# Side-chain replacements in a minibinder against riboflavin kinase

A tyrosine on a strand of riboflavin kinase from Thermoprotei marked the site studied here, together with a patch of leucine, proline and valine and several charged side chains. The binder was a helical minibinder of 66 residues.

Target sequence: MMLRVEATVVSGIGDGRKYVSLPVYTDILSRILGSKPYYGTLNVVLSSLSVDELMSICTPGIVNDIVLGDVSYGGFYYWYSKILERRNGISEDVIVVRPFRSKNPKNVVEVISDKCLREYLGLVDGDVITIEFKC

Starting binder: MKALEKFEKLLAEKVDDKKKYYNLLQWMIAASDEQDIEVAIEFFKEYLGDDADEAIAIMYEYLKEQ

Predicted complex (target, then binder):
């Protein structure tokens, strides 16, 4: 089943680069994505639903908390997804994530790609994109 | 003294938070390509401030030992 949701690009606080670049996360995300991730995330606001509503409609994958040397690294929910680029007719395969310990608002998710999506798709804050979730 | 040991000593002296300690150690040990080195330098500066230049020098020593 596929679910299409409009989402608005917003600025994050820069934490995505920090977390994606940590080897504990890079290794896992590389396996999920199938390639080395770009060190950063694209923050988007889902226009029509919260993350809790998204999870009830579209079952996420789960990466549980990871413990290394007495330190706990938080897990996350994830969805295989596509960004649909209408201007070019090209879809871009991505992973949408919601960390268990996220401090973002209830309708914000982070998008991970092997490309810098802002540069690759010419996105700026306020732009609206369509995300197709694979359920 | 090997670079890894120097780095661990620097962290033990300057970092009192275990998570910060392990994050910094991971970035140093895993640095291999230009992107990895760039991100390590960025976060050494963020977390170590005035001590970041010492951490960077040790990372380059570590890279030479590999």
């Amino acid at each position: 089943m596929m679910l299409r949701v409009e989402a608005t690009v917003v600025s994050g606080i820069g934490d995505g680069r920090k977390y994606v670049s940590l080897p504990v996360y890079t290794d896992i995300l590389s396996r999920i994505l199938g390639s080395k991730p770009y060190y950063g995330t694209l923050n988007v606001v889902l226009s029509s639903l919260s993350v809790d509503e998204l999870m009830s409609i579209c079952t996420p994958g789960i990466v549980n908390d990871i413990v290394l040397g007495d330190v706990s690294y938080g897990g996350f929910y994830y969805w295989y997804s596509k960004i649909l680029e209408r201007r070019n007719g090209i879809s871009e395969d991505v992973i949408v994530v919601r960390p268990f310990r996220s401090k973002n608002p209830k309708n914000v998710v982070e998008v991970i790609s092997d490309k810098c999506l802002r540069e690759y798709l010419g996105l700026v804050d306020g732009d609206v994109i369509t995300i197709e979730f694979k359920c | 003294m090997k670079a890894l040991e120097k780095f661990e000593k620097l962290l033990a002296e300057k970092v009192d938070d275990k998570k910060k300690y392990y994050n910094l150690l991971q970035w140093m040990i895993a640095a291999s390509d230009e992107q990895d080195i760039e991100v390590a330098i960025e976060f050494f500066k963020e977390y170590l401030g005035d001590d970041a230049d010492e951490a960077i020098a040790i990372m380059y020593e570590y890279l030479k030992e590999q």

All structures and outcomes were computed rather than measured, with each effect judged by comparing predicted interfaces.

In the starting model, the binder's second helix ran past target Val71, Tyr73, Leu22 and Pro23, while its third helix faced target Arg17, Lys18, Lys36 and Tyr39. Each mutant was made from the best design so far, called the parent, and was compared with it.

1. E42R reversed the charge of binder Glu42, which lay against target Arg17 from the third helix and formed a salt bridge with it. The predicted consequence was greatly weakened binding, and the parent was kept. The mutant could not be placed reliably on the target, probably because an attractive pair had become two positive charges facing each other.

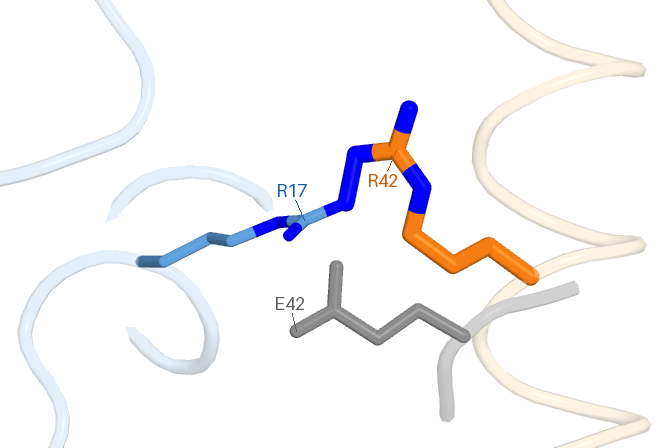
The E42R replacement beside target Arg17, with the old side chain in gray, the new one in orange and the target in blue. The close-ups each come from a single predicted structure, whose polar contacts are dashed; the discussion ignores those that don't recur across predictions.

2. N23Y put a phenol ring in place of binder Asn23, a second-helix residue that touched target Leu22 and hydrogen-bonded to target Tyr73. As far as predicted binding went, this was highly detrimental, and it was dropped. No trustworthy complex emerged, but the ring may have been too large for the space between those two target residues.

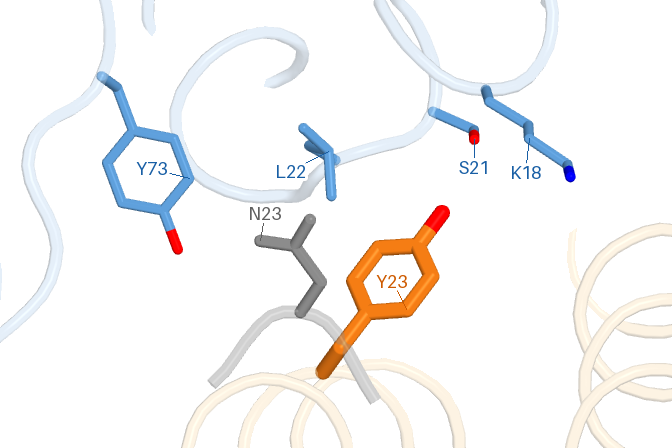
The N23Y replacement with target Lys18, Ser21, Leu22 and Tyr73.

3. N23F gave the same position a ring without a hydroxyl, removing the amide that had bonded to target Tyr73. The computed change in binding was a large decrease, so Asn23 stayed. The model settled on no dependable arrangement. Phenylalanine is nearly as bulky as tyrosine and cannot supply the hydrogen bond, and either feature could have been responsible.

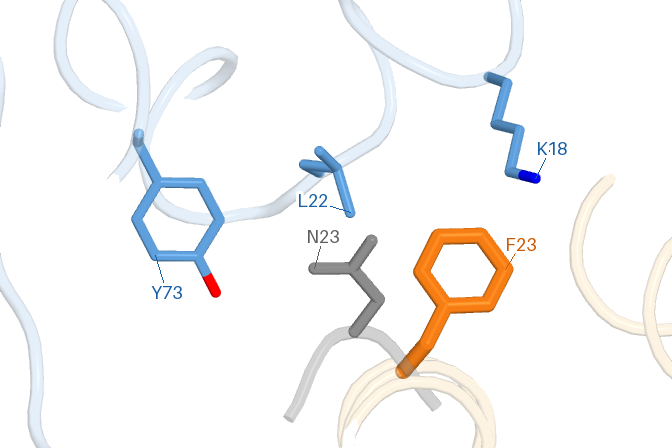
The N23F replacement with target Lys18, Leu22 and Tyr73.

4. N23I exchanged binder Asn23, the neighbour of target Leu22 and Tyr73, for a branched hydrocarbon smaller than either ring. The result was much weaker predicted binding, and the parent stood. With the mutant's placement uncertain, the reason could only be inferred: a greasy side chain beside Leu22 apparently did not substitute for a compact polar partner for Tyr73.

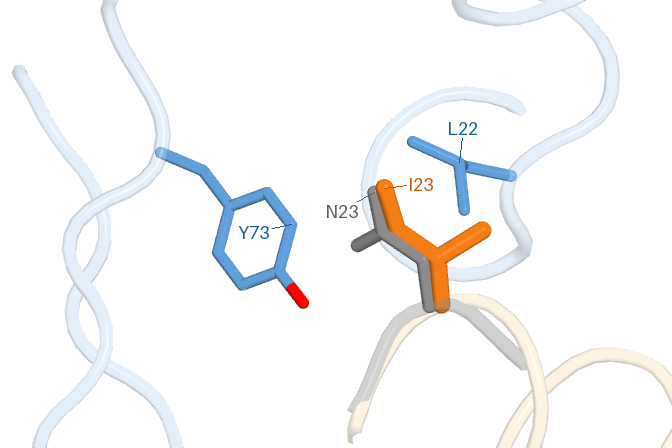
The N23I replacement laid onto the parent's pose, with target Leu22 and Tyr73.

5. N23I was next combined with V39T. Binder Asn23 had met target Leu22 and Tyr73, while binder Val39, on the third helix, rested against target Arg17, Ser21 and Tyr39. For modelled binding the pair was very harmful, and neither replacement was kept. No reliable pose was found. Since N23I alone had already caused a large loss, the effect of the threonine could not be separated out.

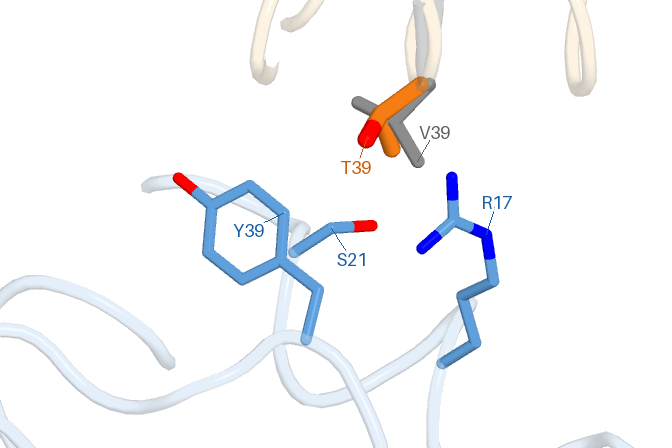
The V39T replacement laid onto the parent's pose, with target Arg17, Ser21 and Tyr39.

6. V39N, made alone, introduced an amide where binder Val39 had nestled among target Arg17, Ser21 and Tyr39. Predicted binding decreased, and the valine was retained. The complex was too uncertain for its contacts to be read. A polar amide is costly to bury without partners, and it probably matched the ring of target Tyr39 less well than valine's methyl groups had.

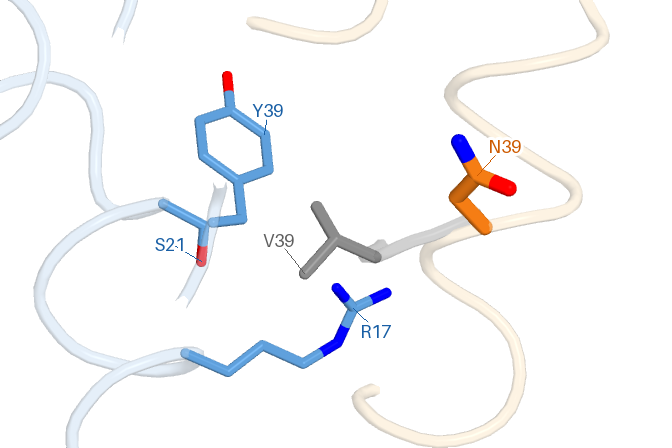
The V39N replacement laid onto the parent's pose, with target Arg17, Ser21 and Tyr39.

7. W27Y changed the ring of binder Trp27, which lay on target Lys18 and Leu22 from the second helix and hydrogen-bonded to target Ser21. The consequence was stronger predicted binding, and this mutant became the parent. Tyr27 bonded to the backbone of target Lys18 and touched target Leu22 and Pro23. In this background, the smaller ring may have settled more easily against the target helix while still offering both a flat face and a hydrogen-bond donor.

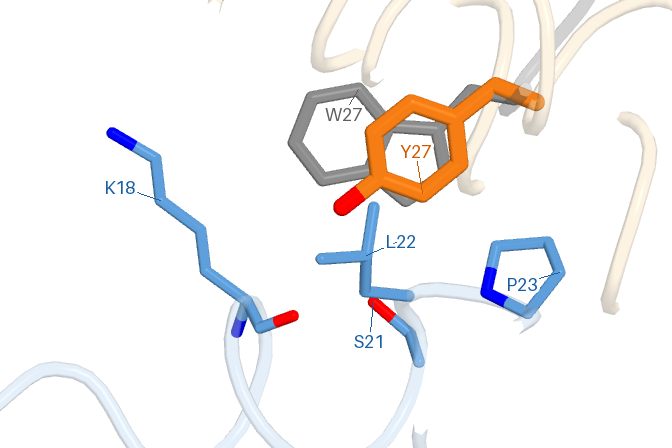
The W27Y replacement with target Lys18, Ser21, Leu22 and Pro23.

8. D36Y replaced binder Asp36, a third-helix residue that formed a salt bridge with target Lys36 and a hydrogen bond with target Tyr39. In terms of computed binding it was severely detrimental, and it was discarded. The binder no longer had a well-defined position. A short carboxylate could serve both target residues at once, which a long, neutral ring probably could not.

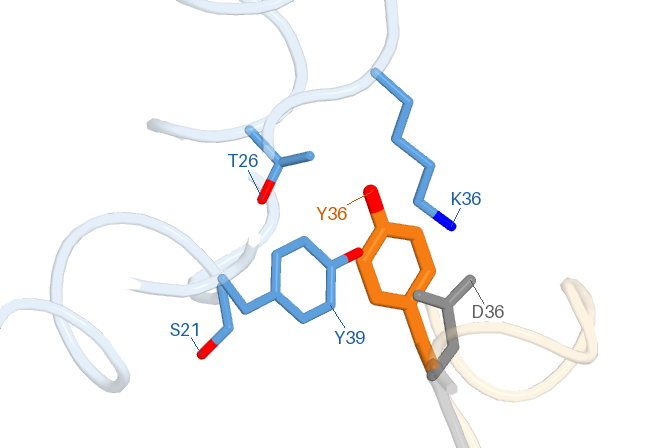
The D36Y replacement laid onto the parent's pose, with target Ser21, Thr26, Lys36 and Tyr39.

9. N23D turned the amide of binder Asn23, still against target Leu22 and bonded to target Tyr73, into a carboxylate of almost the same shape. Modelled binding increased, and the replacement was carried forward. Asp23 kept both contacts. Elsewhere, binder Tyr27 gained a hydrogen bond to target Ser21, while binder Lys19 lost its bond to the backbone of target Ser72 and no longer lay near the like charge of target Arg101. Aspartate probably preserved a fit that the rings and isoleucine had spoiled, while accepting the hydrogen bond more strongly.

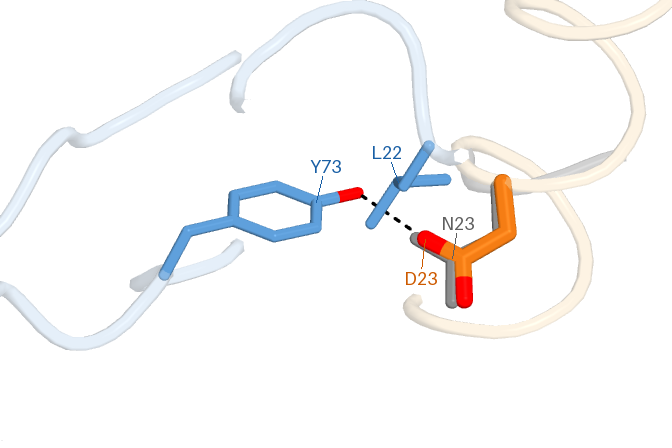
The N23D replacement with target Leu22 and Tyr73.

10. D36W placed an indole at binder Asp36, the partner of target Lys36 and Tyr39. The expected consequence was far weaker binding, and the parent was unchanged. As with tyrosine at this position, no credible pose was obtained. Both results suggested a need for the small acid, although neither distinguished the loss of charge from the gain in bulk.

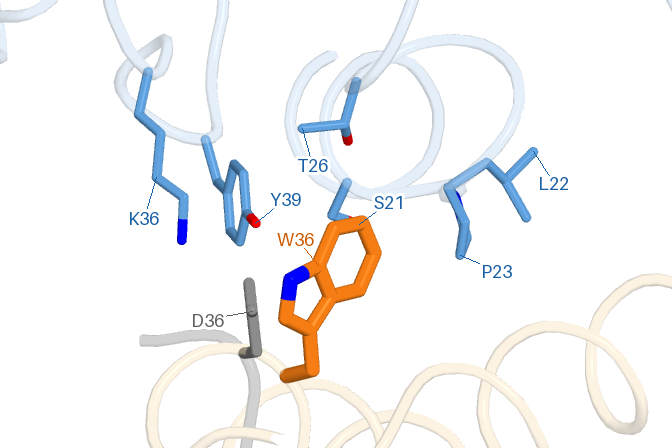
The D36W replacement with target Ser21, Leu22, Pro23, Thr26, Lys36 and Tyr39.

11. K19Q and E46D came together. In the parent, binder Lys19 on the second helix touched target Val71, and binder Glu46 on the third formed a salt bridge with target Lys18. As far as predicted binding went, the pair was beneficial, and both entered the parent. Gln19 lay against target Val71 and Tyr73 and bonded to the backbone of target Ser72. Asp46 made no lasting contact, and target Lys18 now paired with binder Asp23. Removing a positive charge near a basic surface may have helped, as may the new pairing, but neither replacement could be credited alone.

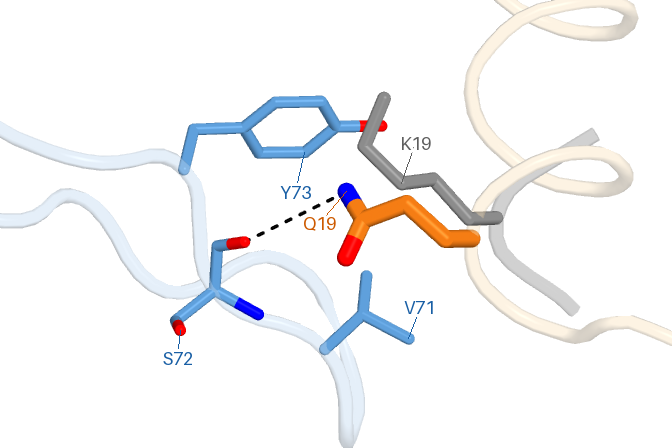
The K19Q replacement with target Val71, Ser72 and Tyr73.

12. D33Y and Q35V altered binder Asp33, a loop residue salt-bridged to target Lys36, and binder Gln35, which leaned on target Tyr39 from the third helix. Computed binding fell steeply, and both were left behind. Tyr33 found no steady partner, and Val35 only grazed target Pro23. Binder Asp36 also lost its links to target Lys36 and Tyr39, and binder Asp23 its bridge to target Lys18. The polar network around Lys36 seemed to have come apart, though the share of each replacement was unknown.

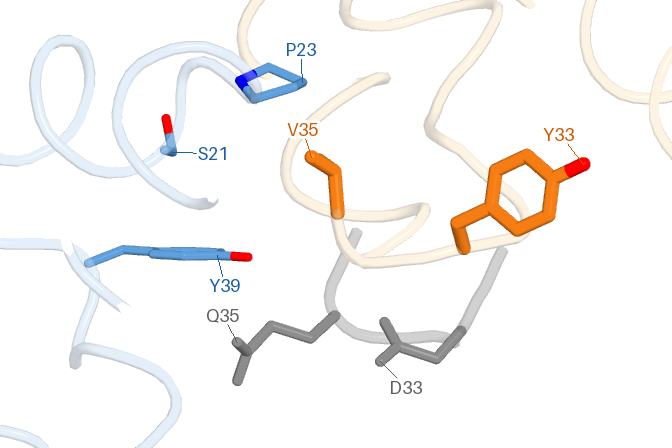
The Q35V and D33Y replacements, with the parent laid onto the mutant's pose, beside target Ser21, Pro23 and Tyr39.

13. Q19H substituted an imidazole for the amide of binder Gln19, which touched target Val71 and Tyr73 and bonded to the backbone of target Ser72. The modelled result was roughly preserved binding, so the parent kept glutamine. His19 made the same three contacts, and binder Tyr22 picked up one with target Gly69. Either polar side chain appeared able to serve this strand.

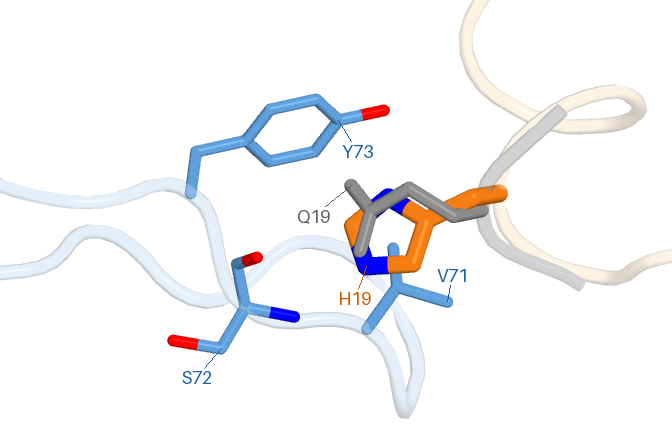
The Q19H replacement with target Val71, Ser72 and Tyr73.

14. E42Q kept the length of binder Glu42 but removed the charge that paired with target Arg17. For predicted binding this was strongly detrimental, and the glutamate stayed. Gln42 still lay against Arg17 and hydrogen-bonded to it, while binder Gln19 lost its bond to the backbone of target Ser72. Taken with E42R, this suggested that the negative charge itself mattered and that a neutral hydrogen bond was a poor substitute.

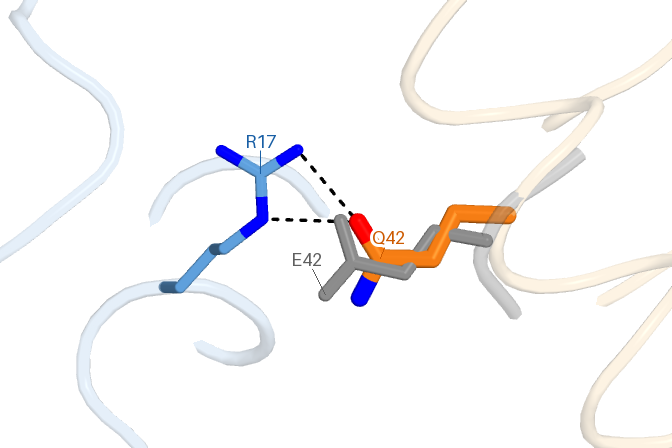
The E42Q replacement with target Arg17.

15. F43E put an acid in place of binder Phe43, whose ring on the third helix rested against target Lys18. The predicted change was a large drop in binding, and the mutant was set aside. Glu43 scarcely reached the lysine, binder Asp23 lost its salt bridge to it, and binder Glu42 no longer lay snugly against target Arg17. Most of a lysine side chain is hydrocarbon, and the ring probably covered that portion in a way an opposite charge could not.

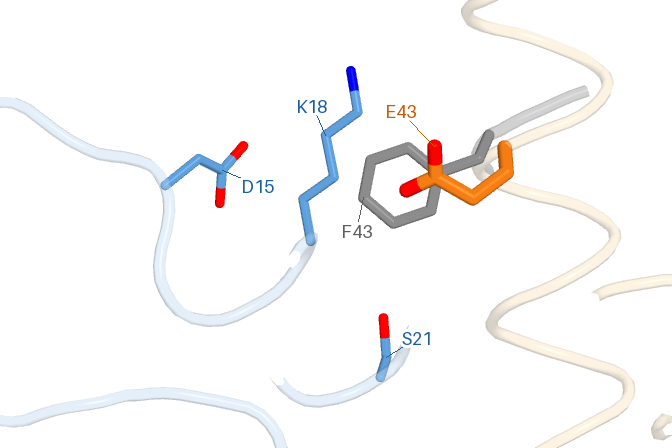
The F43E replacement with target Asp15, Lys18 and Ser21.

16. A30L enlarged binder Ala30, whose methyl group met target Pro23 from the second helix. The consequence was weaker computed binding, and alanine was retained. Leu30 touched the same proline and gained no other partner. The contacts did not explain the loss, although a larger side chain might have held the two helices apart.

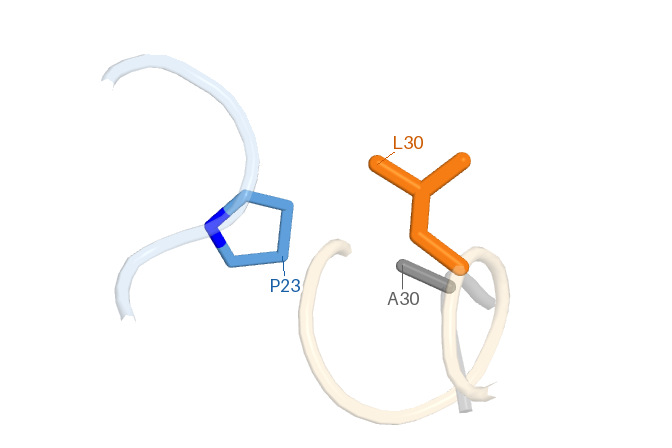
The A30L replacement with target Pro23.

17. Q19L placed a hydrocarbon at binder Gln19, which touched target Val71 and Tyr73 and bonded to the backbone of target Ser72. As far as modelled binding went, it was detrimental, and the parent stood. Leu19 kept both packing contacts but could not form the hydrogen bond. Together with the histidine result, this pointed to a preference for a polar group beside the strand.

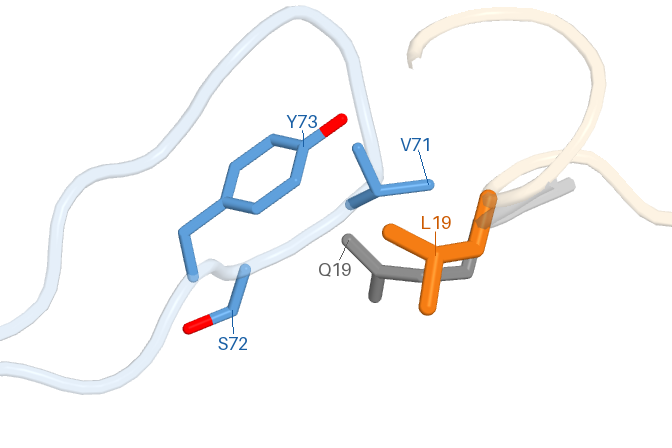
The Q19L replacement with target Val71, Ser72 and Tyr73.

18. Y27W returned tryptophan to the place of binder Tyr27, which bonded to target Ser21 and the backbone of target Lys18 and lay against target Ser21, Leu22 and Pro23. Predicted binding increased, and this mutant became the parent. Trp27 covered target Lys18 and Leu22 and bonded to both the side chain and the backbone of target Ser21, while binder Phe43 regained contact with target Arg17. The opposite exchange had been favored earlier, so the preferred ring probably depended on the intervening replacements at binder positions 19, 23 and 46.

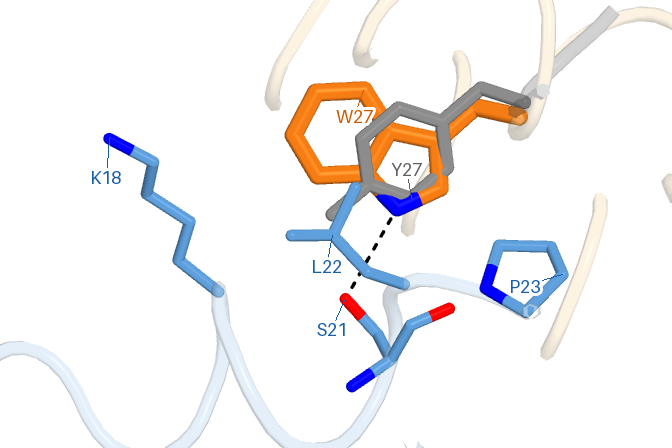
The Y27W replacement with target Lys18, Ser21, Leu22 and Pro23.

That mutant was the best design overall and was predicted to bind far better than the start. It carried K19Q, N23D and E46D, with position 27 back at its original tryptophan.

Final binder: MKALEKFEKLLAEKVDDKQKYYDLLQWMIAASDEQDIEVAIEFFKDYLGDDADEAIAIMYEYLKEQ

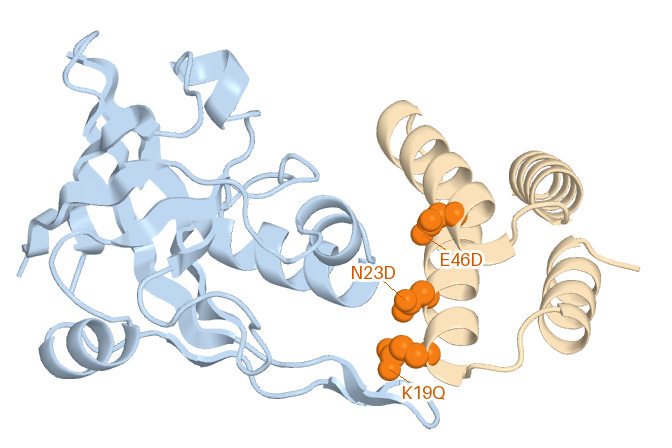
The whole final complex, with the target in pale blue, the binder in pale orange and the side chains that differ from the start as orange spheres.

On the binder's second helix, the predictions favored a close fit with well-placed polar groups. Position 23 did best with a short hydrogen-bond acceptor for target Tyr73, with aspartate ahead of asparagine. Position 19 suited glutamine or histidine against target Val71 and Tyr73, although its bond to target Ser72 came and went and was absent from the final model. Position 27 suited an aromatic hydrogen-bond donor near target Ser21 and Leu22, with tryptophan preferred in the final background, and position 30 suited a small residue against target Pro23. Binder Gln26 also bonded to target Val24 and Tyr73, but was never varied.

On the third helix and the loop before it, the predictions favored acids facing two of the target's basic residues: binder Glu42 for Arg17, and binder Asp36, probably helped by Asp33, for Lys36. Alongside these they favored nonpolar packing, with binder Val39 against target Ser21 and Tyr39 and binder Phe43 across target Arg17 and Lys18. The salt bridge from binder position 46 was dispensable, at least in company with K19Q. The changes they argued against were bulky or greasy residues at 23 and 36, leucine at 19 or 30, loss of the negative charge at 42, and polar substitutes for the packing residues at 39 and 43.